# Designing a minibinder against DinB

How can a small helical protein grip a surface that mixes exposed hydrocarbon, charged side chains and bare backbone? The site considered here, on damage-inducible protein DinB from Alphaproteobacteria, has all three. Its nonpolar groups favor burial, while its polar groups need new partners if they are to give up their water.

The target sequence, which may represent one domain of the protein: MLEYLRMMVRYNKWANAKLNTAIMDISDDAYMAKREAFFGSIHGGLNHILLVDRIWRGRVEGNPHPADRLDIIVTDDREAFVSERMVEDDILIDFTDSFDEKSLDEKVTYSSLIGFTGKDPRRLILAHMFNHATHHRGQVHALLTQVPADPPPLDLMIYIRETEAG

The starting binder, with 85 residues and three helices: SAALRARLRDFFVDYARARVAEQKRRRAAGEITDDDLEEINDANIERFVDNVWESWVANGGGSSGLSEEEGKAQLRRLATMYAYQ

Structures and changes in binding are all predictions here, and none has been measured.

At the start, the binder's first helix, the following loop and F48 of the second helix meet the target segment from I114 to T117, which runs from a loop into a strand. The second and third helices reach a target loop carrying R69, L70 and D71. Each design is made from the running best and compared with it.

## Design 1: F48→K

Binder F48, in the second helix, rests against target I114 and G115. With lysine in its place, computed binding goes down. The model finds no reliable placement for this design, so its contacts cannot be described. Putting a charge where a ring covered nonpolar surface is a plausible cause, and the substitution is dropped.

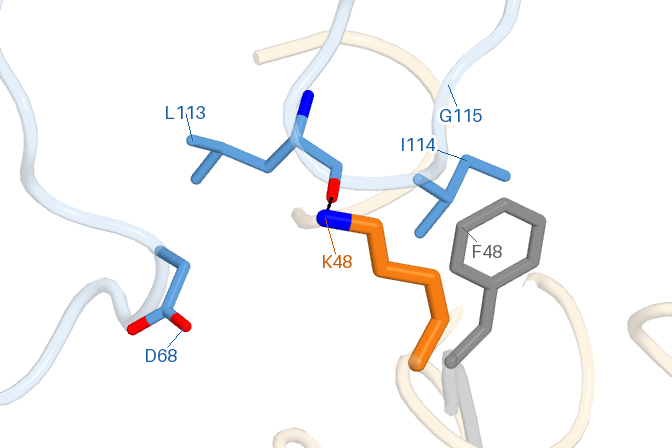
F48→K near target L113, I114 and G115, with the old side chain in gray, the new one in orange and target residues in blue. The close-ups each come from a single predicted structure, whose polar contacts are dashed; some don't hold up in repeat predictions, and the text doesn't count them.

## Design 2: Y82→F

In the third helix, binder Y82 lies against target R69 and L70 and hydrogen-bonds to the L70 backbone. Removing its hydroxyl is predicted to be neutral. Phenylalanine loses the hydrogen bond but touches the same residues, while binder V20 reaches target F116 and binder N59 reaches target F39. The hydroxyl appears dispensable, though the running best retains tyrosine.

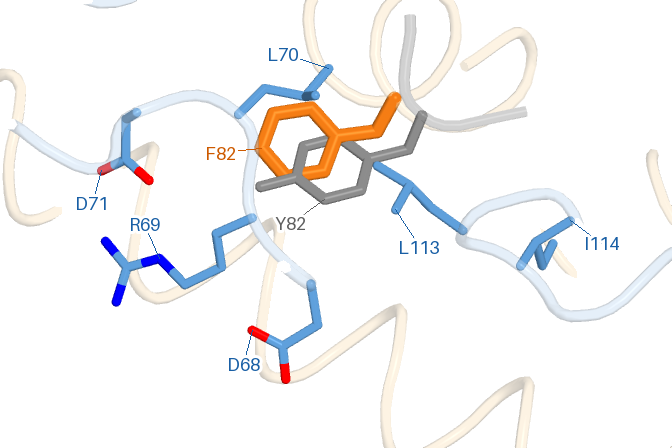
Y82→F beside target R69, L70, L113 and I114.

## Design 3: A16→S

Binder A16 sits in the first helix, touching target F116. The modelled interface improves with serine, and this design becomes the running best. S16 still touches F116, binder V20 joins it, and binder D36 forms a salt bridge with target K119. The hydroxyl has no evident hydrogen-bond partner on the target, so the benefit may come from a small adjustment in how the binder sits.

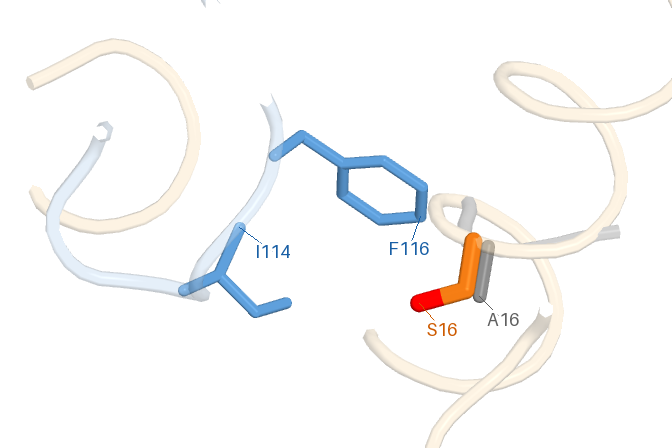
A16→S with target I114 and F116.

## Design 4: E38→Y

From the loop after the first helix, binder E38 contacts target F116 and T117, hydrogen-bonding to both the side chain and backbone of T117. The tyrosine design is inferior by the score and is set aside. Its ring lies against target G115 and F116, but the bonds to T117 disappear, as does the bond from binder R19 to the T117 backbone. Aromatic contact seems a poor exchange for these polar links to the strand.

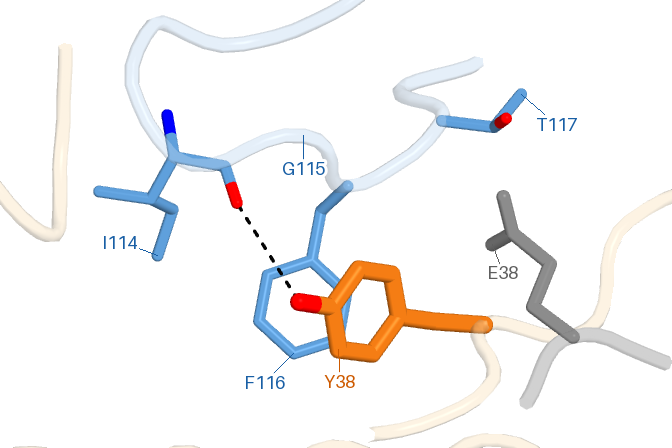
E38→Y alongside target G115, F116 and T117.

## Design 5: E38→A, E54→D and S55→A

This design alters binder E38, the partner of target T117, and two residues of the second helix: E54, salt-bridged to target R69, and S55, hydrogen-bonded to target D71. Together the substitutions are predicted to be deleterious, and none is kept.

A38 makes no lasting contact, the shorter D54 only grazes R69, and A55 touches D71 without a hydrogen bond. Binder F12 and Y15 also leave target I114. Polar links are lost on both sides of the site, so no single substitution can be blamed.

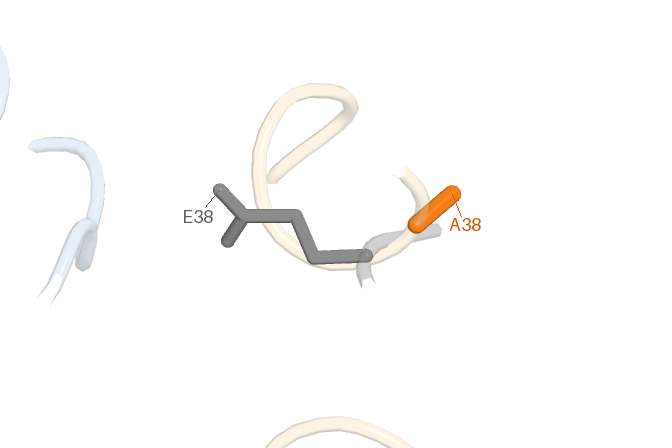
E38→A, with the old binder laid onto the new pose and no target residue near enough to draw.

## Design 6: E38→A

Here binder E38, with its hydrogen bonds to target T117, is the only residue replaced. Computed binding goes down sharply, and glutamate stays. Alanine still touches target F116 and T117 but forms no hydrogen bond, and the salt bridge from binder D36 to target K119 is lost.

Since a large replacement and a small one both fare poorly, the carboxylate probably helps anchor this pose. The contacts leave unexplained why alanine alone costs more than the combination in design 5.

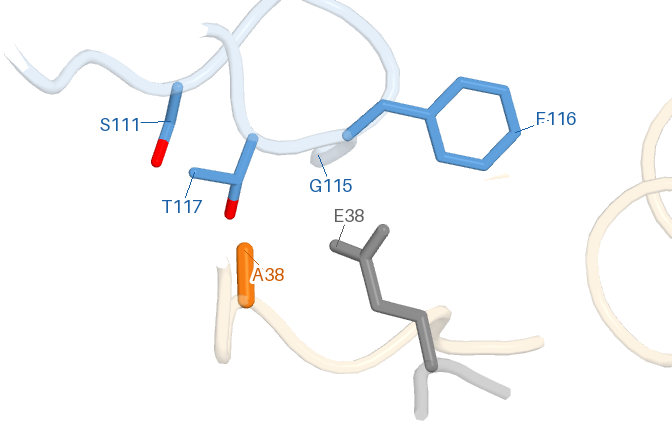
E38→A near target G115, F116 and T117, with the old binder laid onto the new pose.

## Design 7: Q23→F

Binder Q23, in the first helix, only brushes target F116. With phenylalanine here the modelled interface deteriorates, leaving the running best unchanged. The new ring does meet F116, as does binder I40, but binder F12 and Y15 lose target I114, and Y15 also loses F116. The added bulk may reposition the helix, buying a local contact at the expense of others.

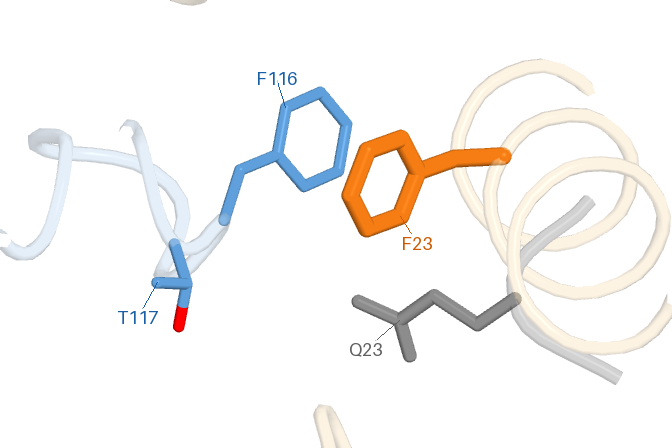
Q23→F near target F116 and T117, with the old binder laid onto the new pose.

## Design 8: F12→A

Binder F12, earlier in the first helix, sets its ring against target I114. Trimming it to alanine is predicted to be beneficial, and the substitution joins S16 in the running best.

A12 hardly reaches I114. Binder Y82 gains contact with target L113, while binder F48 loses it and binder Y15 leaves target F116. Removing the ring may let its neighbors settle more comfortably, although the contacts offer no clear explanation. A hydrophobic contact is not necessarily a useful one.

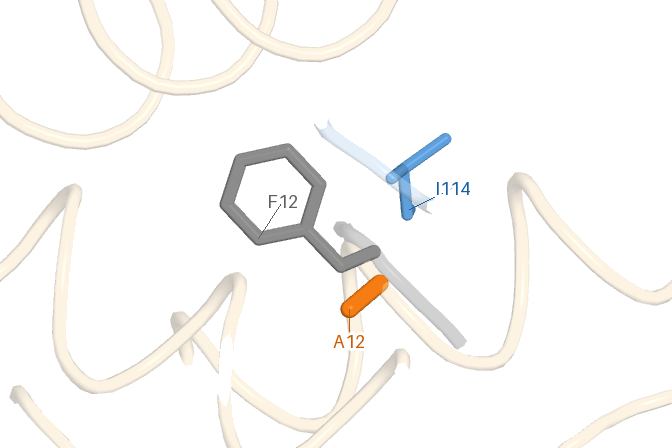
F12→A beside target I114.

## Design 9: N51→H

In the running best, binder N51 of the second helix touches target D68 and R69 and hydrogen-bonds to the D68 backbone. The histidine design is far inferior by the score and is discarded.

H51 keeps only the contact with D68, without the hydrogen bond, and binder E54 loses its salt bridge to R69. New interactions elsewhere, including a salt bridge from binder R26 to target D120, do not compensate. The compact amide probably fits this loop in a way the imidazole ring cannot.

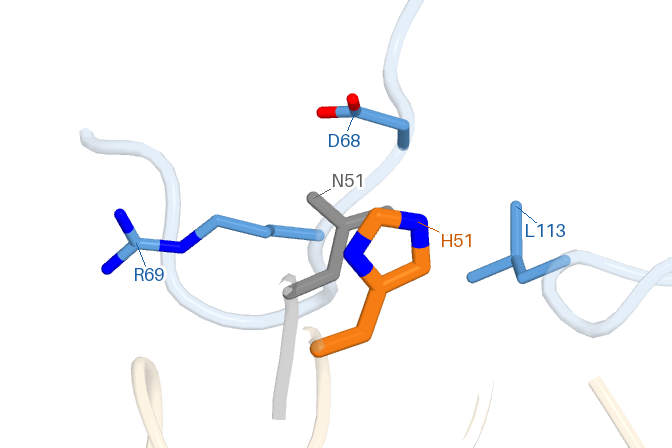
N51→H with target D68, R69 and L113.

## Design 10: N44→S

Binder N44, also in the second helix, lies against target G115. Shortening it to serine makes the modelled interface deteriorate markedly, so asparagine remains. S44 just skims target I114 and G115, and binder N51 loses some contact with target D68. Because glycine has no side chain, a partner must reach its backbone, and serine may be too short to do so.

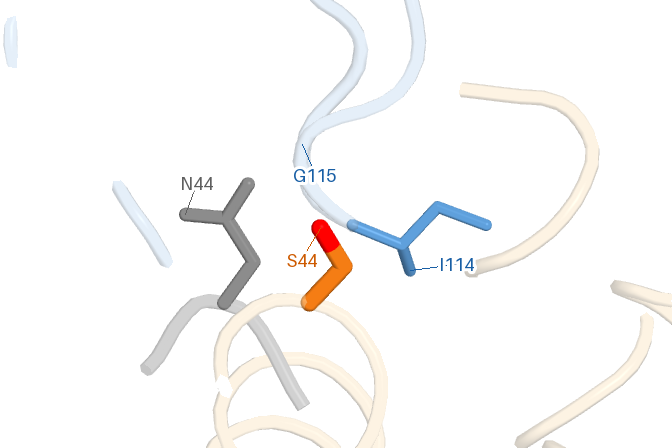
N44→S near target I114 and G115.

## Design 11: Y15→L

Binder Y15 touches target I114 from the first helix. Leucine is predicted to be strongly deleterious and is not adopted. L15 has no persistent target contact, binder S16 and E38 lose contact with target F116, and binder R19 loses its bond to the target T117 backbone. These wider losses suggest that tyrosine helps position the helix and loop, a role that hydrophobicity alone does not fill.

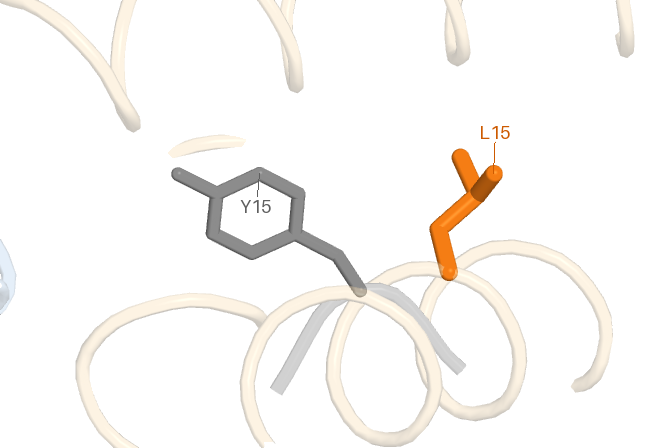
Y15→L, with the old binder laid onto the new pose and no target residue within drawing range.

## Design 12: R9→A, L37→A and E39→P

Binder R9 lies in the first helix, while L37 and E39 flank E38 in the loop. None has a steady contact with the target. With all three replaced, computed binding goes up, and the set passes into the running best.

The binder shifts its pose. A9 remains out of contact, A37 meets target T117, and P39 lightly touches target F116 and T117. Binder D10 now forms a salt bridge with target R69, which binder V13 also contacts. Binder S16 moves from target F116 to I114, Y15 leaves I114, and R19 loses its bond to the target T117 backbone.

Proline may restrict the loop to a shape that suits the strand, and removing R9 may ease the approach to positively charged target R69. The individual contributions cannot be separated.

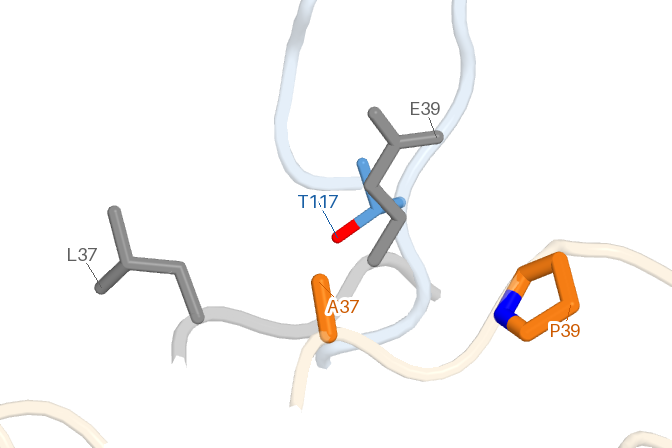
L37→A and E39→P near target T117, with the old binder laid onto the new pose.

## Design 13: V13→R, Q23→H and Y84→M

In the new pose, binder V13 contacts target R69, and binder Q23 hydrogen-bonds to the target G115 backbone. Binder Y84, in the third helix, grazes target W56 and H128. The combination sends computed binding steeply down and is rejected.

R13 puts a positive charge close to R69, H23 loses steady contact, and M84 stays as peripheral as the tyrosine. Binder R19 also loses its bond to the G115 backbone. Charge repulsion and lost hydrogen bonds are both likely contributors, but neither is tested alone.

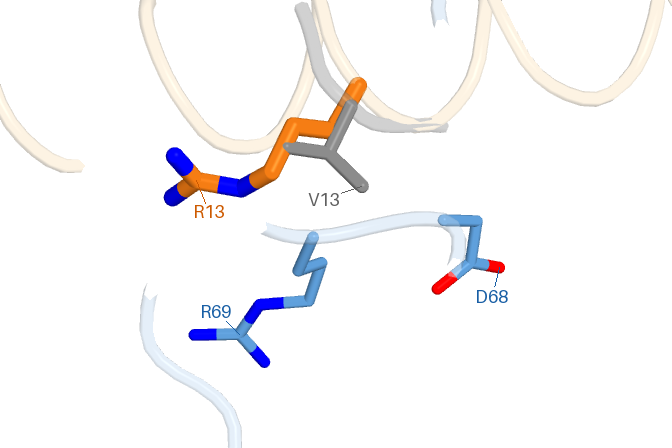
V13→R beside target D68 and R69.

## Design 14: D42→P

Binder D42, at the start of the second helix, has no lasting target contact. Proline is predicted to be neutral and is not carried forward. It too stays clear of the target, while binder Q85 gains a hydrogen bond to target H128. Proline is often tolerated in the first turn of a helix, which may account for the result.

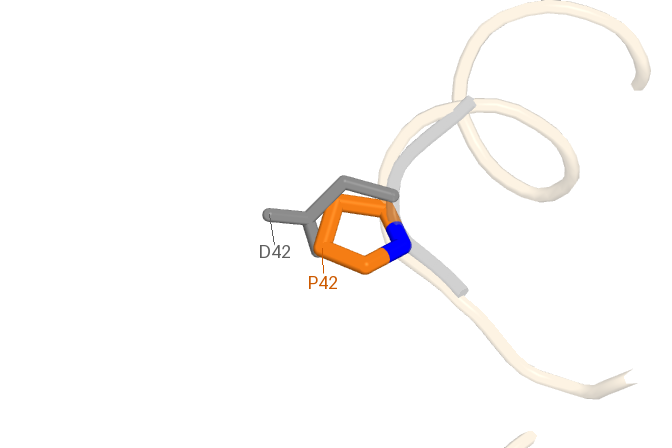
D42→P, with no target residue close enough to draw.

## Design 15: R7→K, N41→S and V57→R

Binder R7, N41 and V57 occupy the first helix, the loop and the second helix, respectively, and none regularly touches the target. The design is about level with the running best by the score, and does not replace it. The new side chains also remain out of contact, which probably explains the tolerance. Binder R19 loses its bond to the target G115 backbone without an apparent net cost.

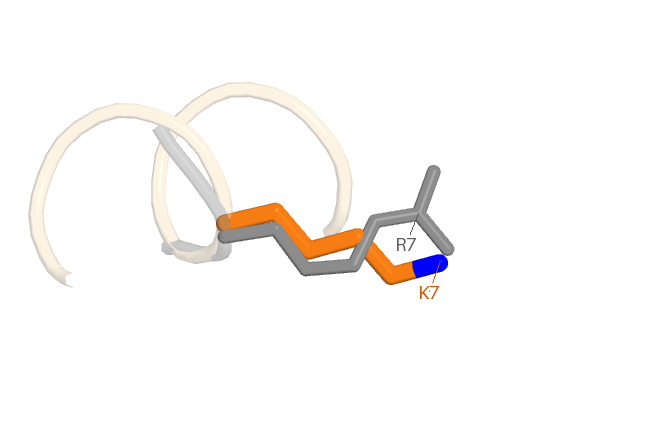
R7→K, with no target residue near enough to appear.

## Design 16: N51→D, E70→K and T80→N

Since the pose shifted, binder N51 has had no steady target contact, and neither E70 nor T80 in the third helix has any. Computed binding is essentially unchanged by these substitutions, and they are not retained. None of the new residues engages the target. The contrast with design 9 suggests that the sensitivity of position 51 depends on the pose, although the replacement also differs.

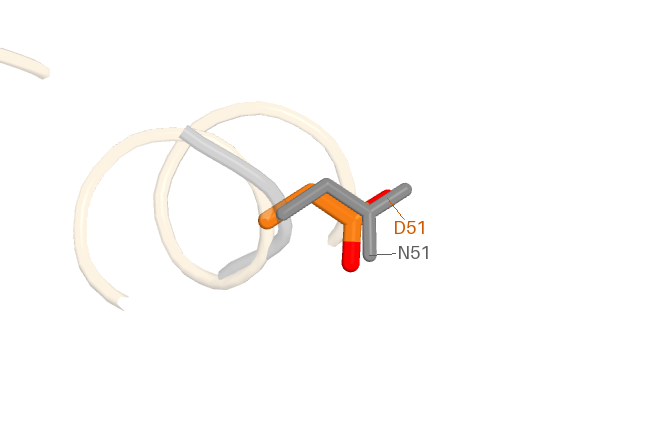
N51→D, with no target residue within drawing range.

## Design 17: R7→K, T33→S and R77→H

Binder R7 and the loop residue T33 make no persistent target contact. Nor does R77 in the third helix, although it touched target F38 at the start. The modelled interface holds steady, and the running best stands. The replacements stay out of contact and binder A83 leaves target I114, so these positions appear to contribute little in this pose.

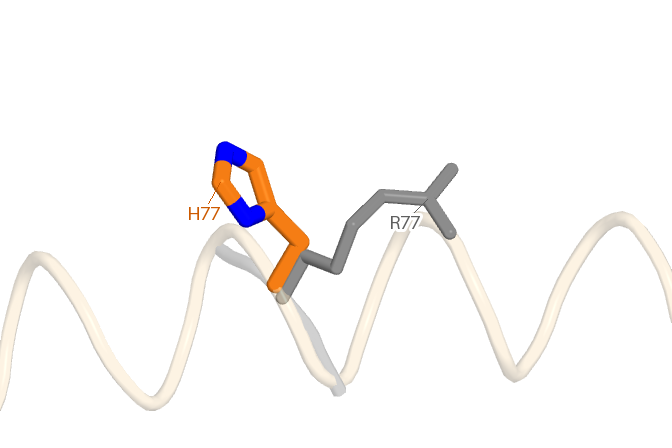
R77→H, with no target residue close enough to show.

## What the predictions favor

The best overall is design 12, which carries R9→A, F12→A, A16→S, L37→A and E39→P. It is far superior to the start by the score, and its interface is predicted with confidence.

Its sequence: SAALRARLADFAVDYSRARVAEQKRRRAAGEITDDDAEPINDANIERFVDNVWESWVANGGGSSGLSEEEGKAQLRRLATMYAYQ

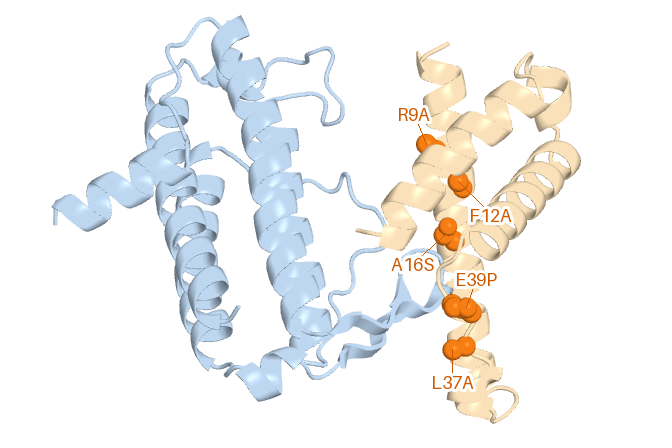
The final complex, with the target in pale blue, the binder in pale orange and side chains that differ from the start as orange spheres.

The predictions favor covering target I114 and F116 while supplying partners for the nearby backbone. Binder F48 contacts both side chains, and N44 lies against F116. Binder R19 and Q23 hydrogen-bond to the target backbone at I114 and G115, while binder E38 and I40 pair backbone to backbone with target T117. This region appears to suit an aromatic residue at binder position 48, small residues at 12 and 16, polar side chains with enough reach at 19, 23 and 44, and the A37–E38–P39 loop. The preferences for Y15 and for the E38 carboxylate were tested only before the pose shifted.

At the other target loop, the model favors complementary charges beside nonpolar contact. Binder D10 pairs with target R69, and binder R17 with target D68, while uncharged binder V13 lies against R69. Binder M81 covers target F38 and L70, and binder Y82 spans target R69, L70, L113 and I114, with a hydroxyl that was dispensable in the starting pose. The binder's terminal Q85 adds hydrogen bonds to target W56, R59 and H132.

The predictions argue against lysine at binder position 48, extra bulk at 23, and shortening 38 or 44, and they cast suspicion on positive charge facing target R69. Positions away from the interface often tolerate substitution, but changes there can also move the whole binder, so each preference is best judged in the pose where it will be used.